# Editing a minibinder against an HPt domain protein

A phenylalanine on a loop near the N terminus stood apart from an otherwise largely helical binding site. The site belonged to an HPt domain-containing protein from an Alphaproteobacteria bacterium, and the starting binder was a 64-residue minibinder with two helices. None of these binders was made or assayed, so every structure and outcome here is a prediction.

Target sequence: MSNGNFTVKQQKMLRKAQRIIDEASLSYGDVLNQHILTLKTSLDKNDIQDAIRICHLINSQAGTFGWHLAGELSGWFKRVLIKQQQESGLNSTVSRLFMDSLNHMVKQDLRAESNAAVTLLRDLETALKSVSGSPDSSPLKR

Starting binder: PSRREILEMEQAKYFRQLKNLLKEYKILKKEAKNDKKKAEKLQDTIASIKITYKMIMKIEKLLQ

The two are predicted to dock like this:
Amino acid sequence: MSNGNFTVKQQKMLRKAQRIIDEASLSYGDVLNQHILTLKTSLDKNDIQDAIRICHLINSQAGTFGWHLAGELSGWFKRVLIKQQQESGLNSTVSRLFMDSLNHMVKQDLRAESNAAVTLLRDLETALKSVSGSPDSSPLKR
Amino acid sequence: PSRREILEMEQAKYFRQLKNLLKEYKILKKEAKNDKKKAEKLQDTIASIKITYKMIMKIEKLLQ
């Protein structure tokens, strides 16, 4: 934290914010597990709109708390689900591949860009190609 | 206005935003224990606090 020229009142707000952020970052893995469970429930119910909502939530939130891979995977899954909603409906084989990747990420504590994270994304892309041909909007194509 | 004045005005805006987010956080923290929708909103509020904090720090670095 910078020792900048903040007023006493500003410094107090920044310290409070820092404590809140630190506490949340320590516990975000549990929040992420809960989101993944909710996502699975939505998919099991064929509730594609709720599945999109949860993926968007993880996509927008997770990187802020250090879980950048979760954000990328969920953003990718969100884009795939939106296309499925517009076309043929939920594809359970595709959904299972994404859910397996998300669970693997959490189990192996894969938070940010690493060789393991790149391998996970590449393996998922390969698996999706073998099932559906050309997977949509892979993060590896950025 | 000077570049420094513009940056100071932007930083003041983020401090006002942070003040409002901290008030919201306090309310949501109490309510989230018994309401999953409030728990989701609490997480959104915390994310906004972090983004706002980072913007304040980014501007402070530019002012140095």

That phenylalanine, the target's Phe6, adjoined a hydrophobic stretch comprising Met13, Leu14, Ala17, Ile20 and Ile21. Another target helix contributed Arg53, Leu57, Gln61, Thr64 and Phe65. In each trial, a script edited the template, meaning the leading design at that point, and the variant was compared with it.

## Trial 1: p.Ala47Thr

Ala47, on the binder's second helix, rested against the target's Phe65. Replacing it with threonine increased predicted affinity, and the variant became the template.

Thr47 lay against the target's Thr64, while binder Gln43 gained contact with target Tyr28. Threonine offers both a methyl group and a hydroxyl, which probably suited a spot where polar and hydrophobic residues met.

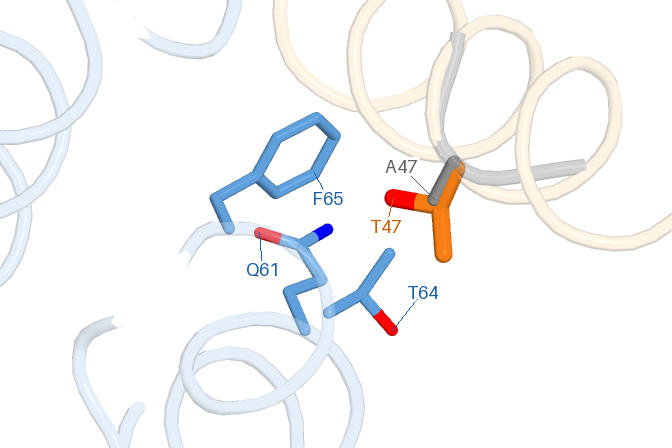
The p.Ala47Thr edit near target Gln61, Thr64 and Phe65, with the old side chain gray, the new one orange and target residues blue. Dashes in these pictures mark polar contacts in a single prediction; the text counts only contacts that most of the models share.

## Trial 2: p.Arg4Lys

Arg4, early in the binder's first helix, had no lasting contact with the target. Predicted affinity held steady with lysine there, and the template stayed. Lys4 also lay outside the interface and preserved the positive charge.

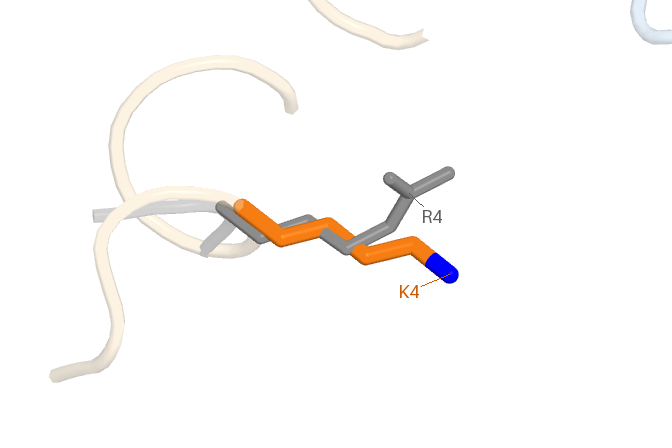
The p.Arg4Lys edit, with no target residue near enough to draw.

## Trial 3: p.Ala12Asp

This edit put an acid at the binder's Ala12, a first-helix residue that did not engage the target. The modelled interface was essentially unchanged, and the edit was dropped. Asp12 only grazed target Gln10, so its charge presumably remained in water.

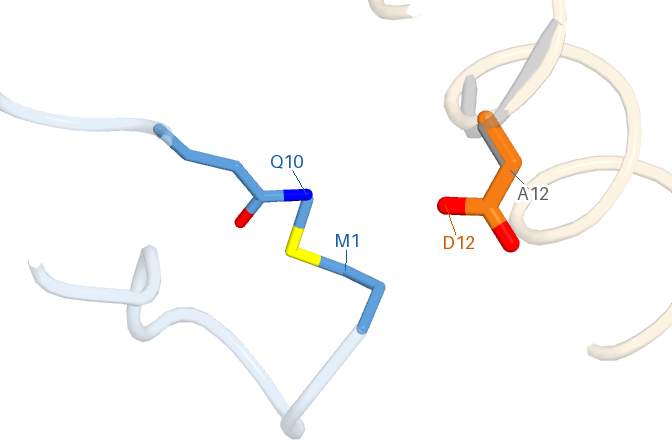
The p.Ala12Asp edit near target Met1 and Gln10.

## Trial 4: p.Lys50Ala

The binder's Lys50, on the second helix, lay against target Ile21 and Thr64 and formed a hydrogen bond to the Thr64 backbone. When it was trimmed to alanine, the modelled interface improved. The new template carried Thr47 and Ala50.

Ala50 touched only Ile21, but binder Thr47 now reached target Phe65. A small side chain may have let the helix settle into place, a benefit that apparently outweighed the lost hydrogen bond.

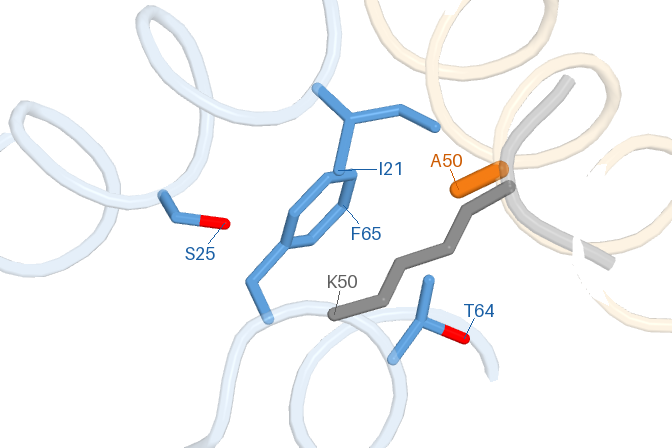
The p.Lys50Ala edit among target Ile21, Ser25, Thr64 and Phe65.

## Trial 5: p.Gln43Ser + p.Met57Asp + p.Gln64Glu

On the binder's second helix, Gln43 touched target Val31, and Met57 touched target Ser2 and Phe6. The binder's terminal Gln64 lay free. Together these edits decreased predicted affinity and were discarded.

Ser43 formed a hydrogen bond to target Gln61, Asp57 met target Met1, and Glu64 stayed clear. Binder Tyr53 and Ile56 also reached Met1. However, binder Glu40 lost its salt bridge to target Arg53, binder Asp44 its hydrogen bond to Gln61, and binder Thr47 its contact with target Thr64. These losses could explain the decline, though no single edit could be blamed.

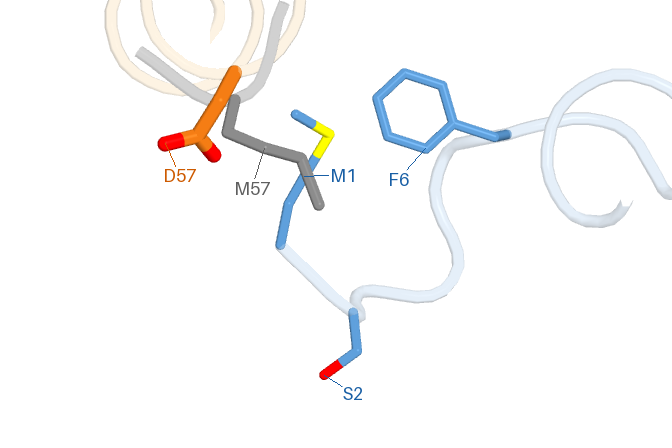
The p.Met57Asp edit near target Met1, Ser2 and Phe6.

## Trial 6: p.Tyr25Phe + p.Thr47Asn + p.Lys54Gln

The binder's first-helix Tyr25 leaned on target Ile20. Its Thr47 sat against target Gln61, Thr64 and Phe65, and its Lys54 brushed Thr64. The modelled interface deteriorated with these edits, so the template remained.

Phe25 and Gln54 kept their predecessors' contacts, whereas Asn47 retained only Gln61. Asparagine lacks threonine's methyl group, making position 47 the likeliest cause, although the trial did not isolate it.

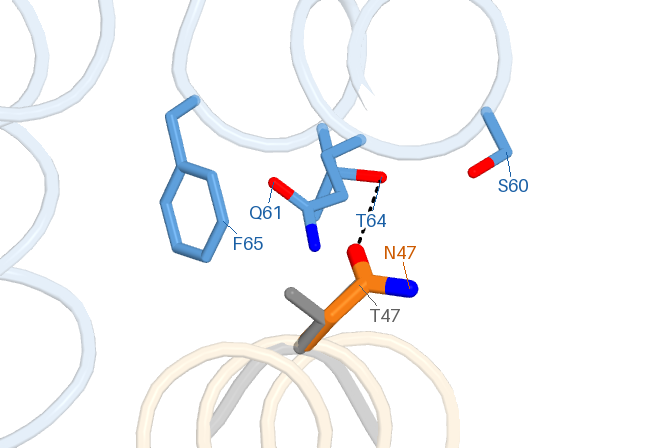
The p.Thr47Asn edit beside target Ser60, Gln61, Thr64 and Phe65.

## Trial 7: p.Tyr14Arg

Tyr14, on the binder's first helix, made no persistent contact with the target. Arginine left predicted affinity about level and was not adopted. Arg14 stayed off the target too. Elsewhere, the hydrogen bond from binder Asp44 to target Gln61 disappeared, suggesting that it contributed little.

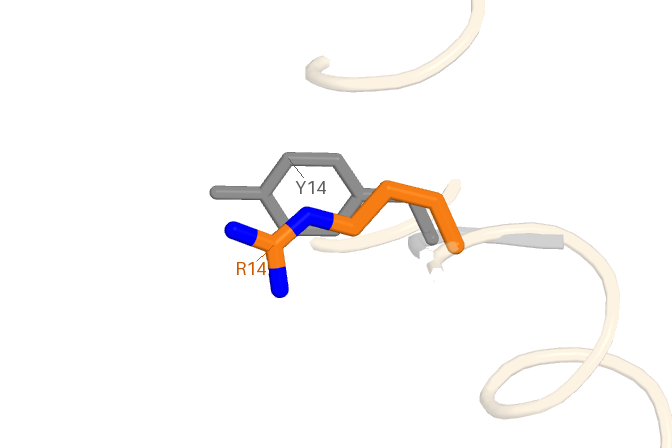
The p.Tyr14Arg edit, with no target residue in drawing range.

## Trial 8: p.Leu22Met + p.Thr47Ser + p.Tyr53Asn

Besides Thr47, with its contacts to target Gln61, Thr64 and Phe65, this trial changed a residue on each binder helix. Leu22 lay against target Met13 and Lys16. Tyr53 covered target Leu14, Gln18 and Ile21, with a hydrogen bond to Gln18. Predicted affinity decreased, and the edits were set aside.

Met22 shifted to Lys16, Ala17 and Ile20, and Ser47 kept only Phe65. Asn53 preserved the hydrogen bond and the Ile21 contact but lost Leu14. Binder Phe15 also left Met13, and binder Lys26 came near the like-charged Lys16. Thinner hydrophobic coverage and charge repulsion were both plausible causes.

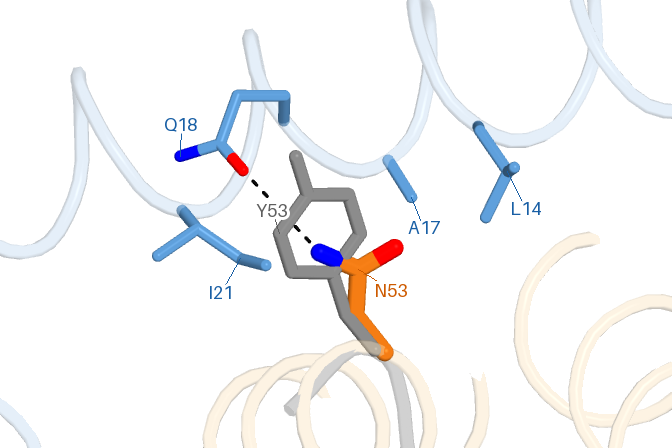
The p.Tyr53Asn edit near target Leu14, Ala17, Gln18 and Ile21.

## Trial 9: p.Leu18Thr

Leu18, on the binder's first helix, contacted target Met13 and Ala17. With threonine in its place, the modelled interface neither improved nor deteriorated, and leucine stayed. The shorter Thr18 reached only Met13, so its contact with Ala17 seemed dispensable.

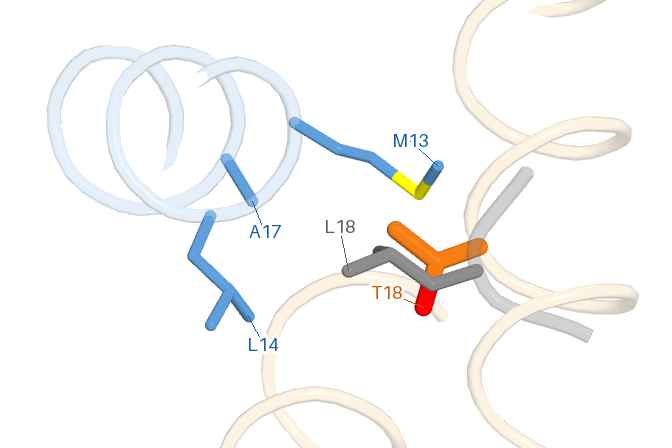
The p.Leu18Thr edit beside target Met13, Leu14 and Ala17.

## Trial 10: p.Ile27Lys

The binder's Ile27 sat on the first helix, outside the interface. A lysine there made no appreciable difference to predicted affinity and was not kept. Lys27 found no partner on the target, which probably explained why its charge was tolerated.

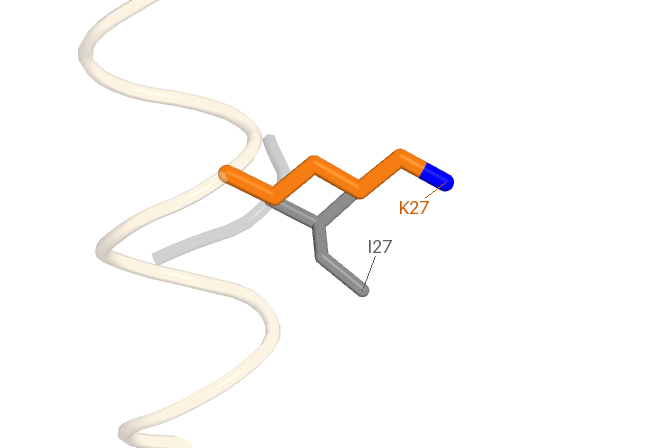
The p.Ile27Lys edit, with no target residue close enough to show.

## Trial 11: p.Gln64His

Histidine replaced the binder's last residue, Gln64, which had no stable hold on the target. Predicted affinity stayed much the same, as did the template. His64 remained unengaged. Binder Thr47 lost contact with target Thr64, a change that the local contacts did not explain.

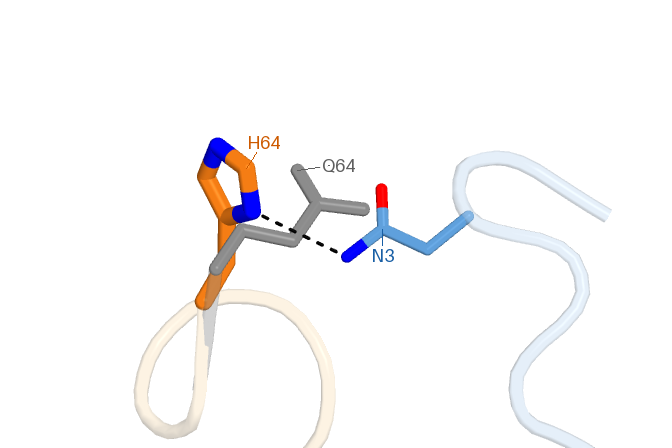
The p.Gln64His edit near target Asn3.

## Trial 12: p.Tyr25Val

This edit exchanged the binder's Tyr25, which rested on target Ile20, for a much smaller valine. The modelled interface was comparable, and the template kept tyrosine. Val25 merely skimmed Ile20, implying that a large ring was not essential here.

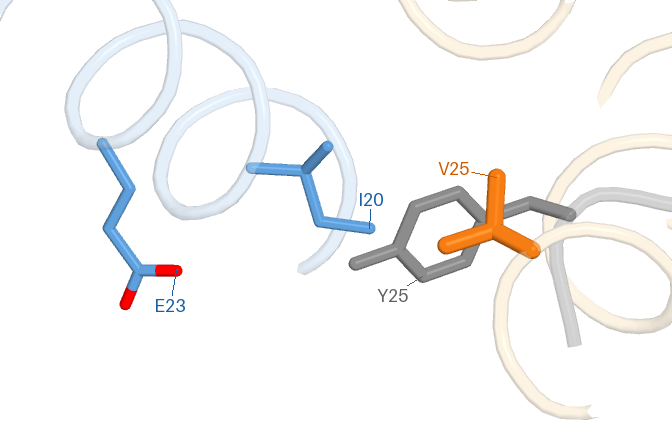
The p.Tyr25Val edit beside target Ile20 and Glu23.

## Trial 13: p.Thr47Val

Valine has nearly the shape of threonine, with a methyl in place of the hydroxyl. Here it replaced the binder's Thr47, nestled against target Gln61, Thr64 and Phe65. Predicted affinity decreased sharply, and the edit was rejected.

Val47 kept Gln61 and Phe65 but lost Thr64. That loss alone was a weak explanation, since it had been harmless in trial 11. More likely the hydroxyl suited these partly polar surroundings, although no hydrogen bond from it was identified.

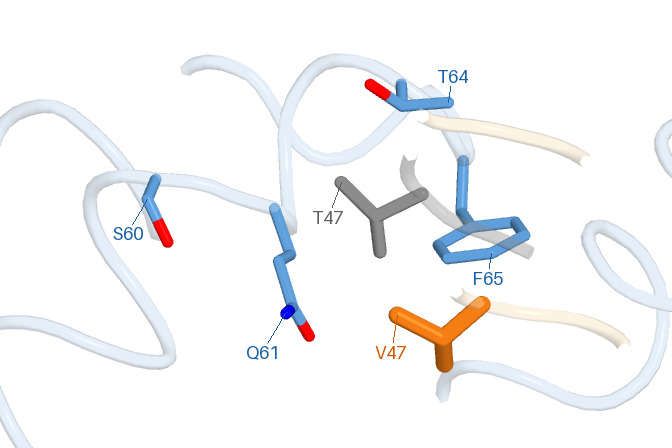
The p.Thr47Val edit among target Ser60, Gln61, Thr64 and Phe65.

## Trial 14: p.Met57Trp

The binder's Met57 touched Ser2 and Phe6 near the target's N terminus. Tryptophan brought no real change in predicted affinity, so methionine remained.

Trp57 spread across target Met1, Asn3, Phe6 and Leu14. Some of that added contact involved a probably flexible chain end, where wider coverage may have been worth little.

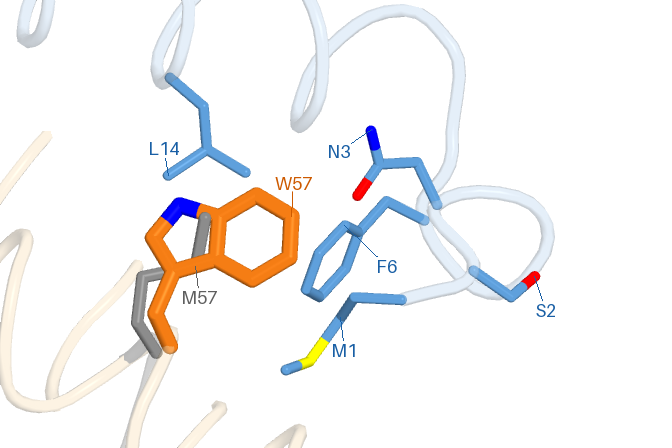
The p.Met57Trp edit near target Met1, Ser2, Asn3, Phe6 and Leu14.

## Trial 15: p.Tyr14Arg + p.Ile27Lys + p.Thr47Asn

The binder's Tyr14 and Ile27 were away from the target, while its Thr47 met target Gln61, Thr64 and Phe65. This combination made the modelled interface deteriorate and was not carried forward.

Arg14 and Lys27 remained clear, and Asn47 again touched only Gln61. Because the first two edits had each been neutral alone, asparagine was the probable cause. Taken with the valine result, this suggested that position 47 needed both polar and nonpolar character.

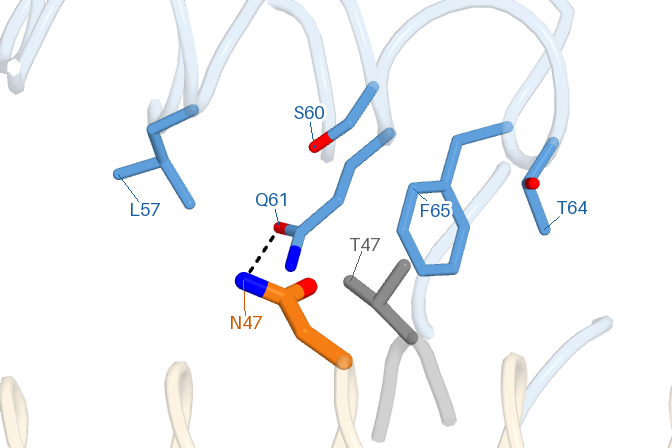
The p.Thr47Asn edit near target Leu57, Ser60, Gln61, Thr64 and Phe65.

## Trial 16: p.Ala50Ile

The binder's Ala50 sat against target Ile21. Enlarging it to isoleucine caused a large decrease in predicted affinity, and the template kept alanine.

Ile50 reached target Ile21, Thr64 and Phe65, and binder Ile46 gained target Ala24, but binder Thr47 lost Phe65. The branched side chain probably crowded a tight space and displaced its neighbor.

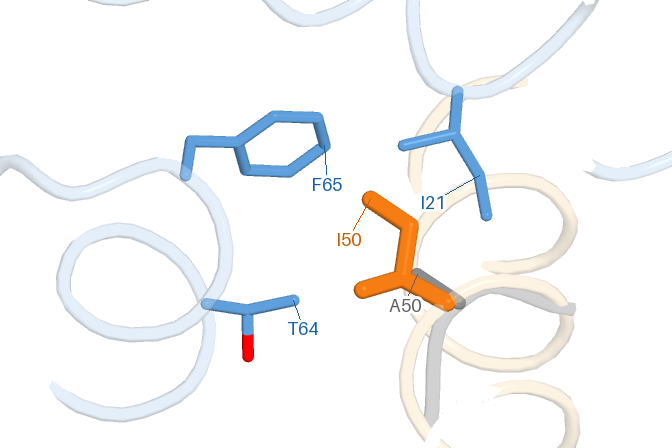
The p.Ala50Ile edit among target Ile21, Thr64 and Phe65.

## Trial 17: p.Tyr14Arg + p.Tyr25Met + p.Asp44Ser

In the template, Tyr14 lay outside the interface, Tyr25 leaned on target Ile20, and second-helix Asp44 formed a hydrogen bond to target Gln61. Predicted affinity increased, and all three edits joined Thr47 and Ala50 in the template.

Arg14 stayed away from the target, Met25 kept Ile20, and Ser44 only brushed target Leu57 and Gln61. The contacts did not explain the gain. Flexible methionine may have fitted Ile20 better, or removing aspartate may have avoided the cost of partly burying a charge. Arg14 had been neutral alone, but neither of the other edits was tried separately.

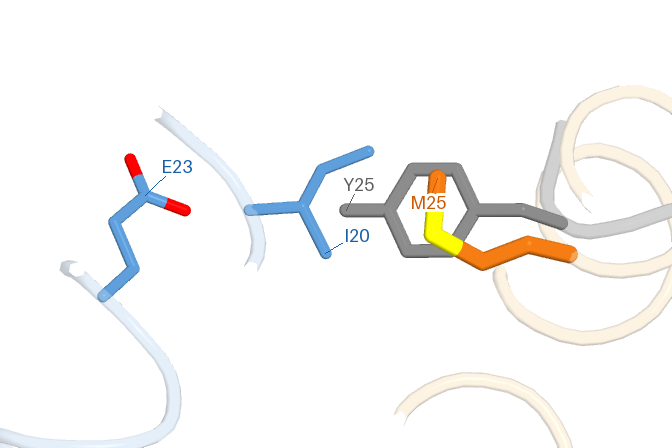
The p.Tyr25Met edit beside target Ile20 and Glu23.

## Trial 18: p.Glu40Arg

Glu40, on the binder's second helix, formed a salt bridge with target Arg53. The modelled interface deteriorated severely when its charge was reversed, and glutamate was retained.

Arg40 found no lasting partner. Binder Gln43 lost target Tyr28 and Val31, and binder Thr47 lost target Gln61. Exchanging attraction for repulsion probably loosened this end of the helix.

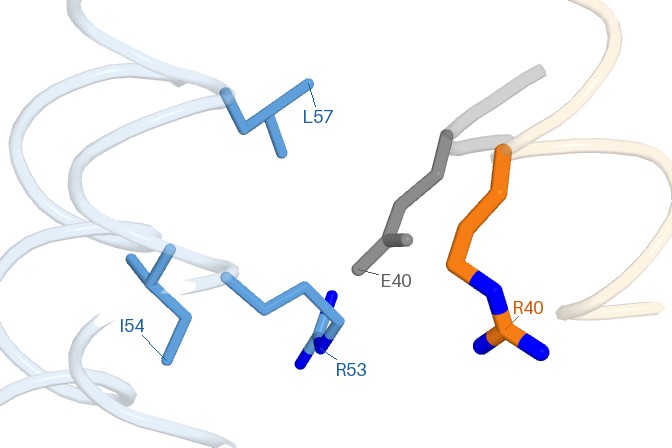
The p.Glu40Arg edit near target Arg53, Ile54 and Leu57.

## Trial 19: p.Ala50Phe

In this template, Ala50 touched target Ile21 and Phe65. Phenylalanine at that position decreased predicted affinity and was not adopted.

Phe50 kept both contacts and added target Thr64, yet it probably overfilled the space. Its penalty was milder than that of the smaller isoleucine on the earlier template, so shape may have mattered alongside size.

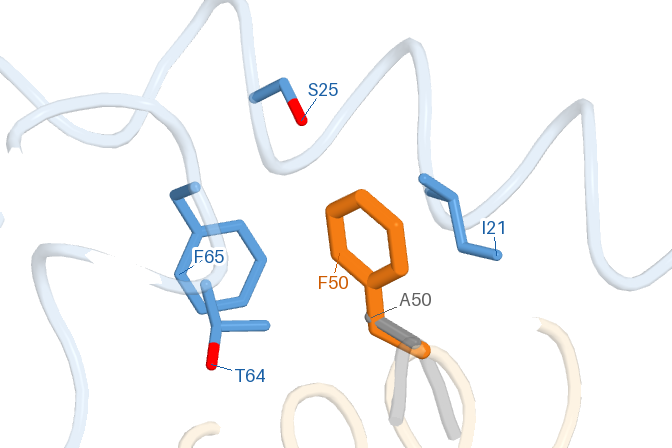
The p.Ala50Phe edit among target Ile21, Ser25, Thr64 and Phe65.

## The resulting design

The best design came from trial 17 and carried p.Tyr14Arg + p.Tyr25Met + p.Asp44Ser + p.Thr47 and Ala50 from the two earlier gains. Its predicted affinity was far higher than that of the starting binder, and its interface was modelled with confidence.

Final binder: PSRREILEMEQAKRFRQLKNLLKEMKILKKEAKNDKKKAEKLQSTITSIAITYKMIMKIEKLLQ

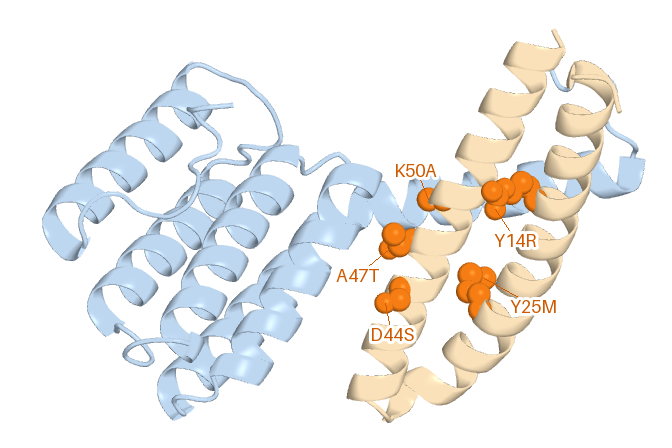
The final complex, with the target pale blue, the binder pale orange and side chains that differ from the start as orange spheres.

## What the predictions favored against this target

The clearest preferences lay on the binder's second helix. The predictions favored an acid at position 40 facing target Arg53, threonine at 47 against target Gln61, Thr64 and Phe65, and a small alanine at 50 against target Ile21 and Phe65. They argued against a positive charge at 40, valine and probably asparagine at 47, and long or bulky side chains at 50.

Around these positions, binder Phe15, Leu18, Leu22, Met25, Ile46, Ile49, Ile56 and Met57 covered the hydrophobic surface from target Phe6 through Ile20 to Phe65. Binder Tyr53 combined nonpolar contact with a hydrogen bond to target Gln18, and binder Lys54 bonded to the target's Thr64 backbone. Most of these residues were never varied alone, so their roles were inferred from the structures.

Binder positions 18, 25 and 57 tolerated changes in size, and Met25 and Ser44 were favored only as part of a combination. Single edits at the peripheral positions 4, 12, 14, 27 and 64 made little difference. Overall, the predictions favored matching charge, polarity and size at positions 40, 47 and 50 over adding contacts with larger side chains.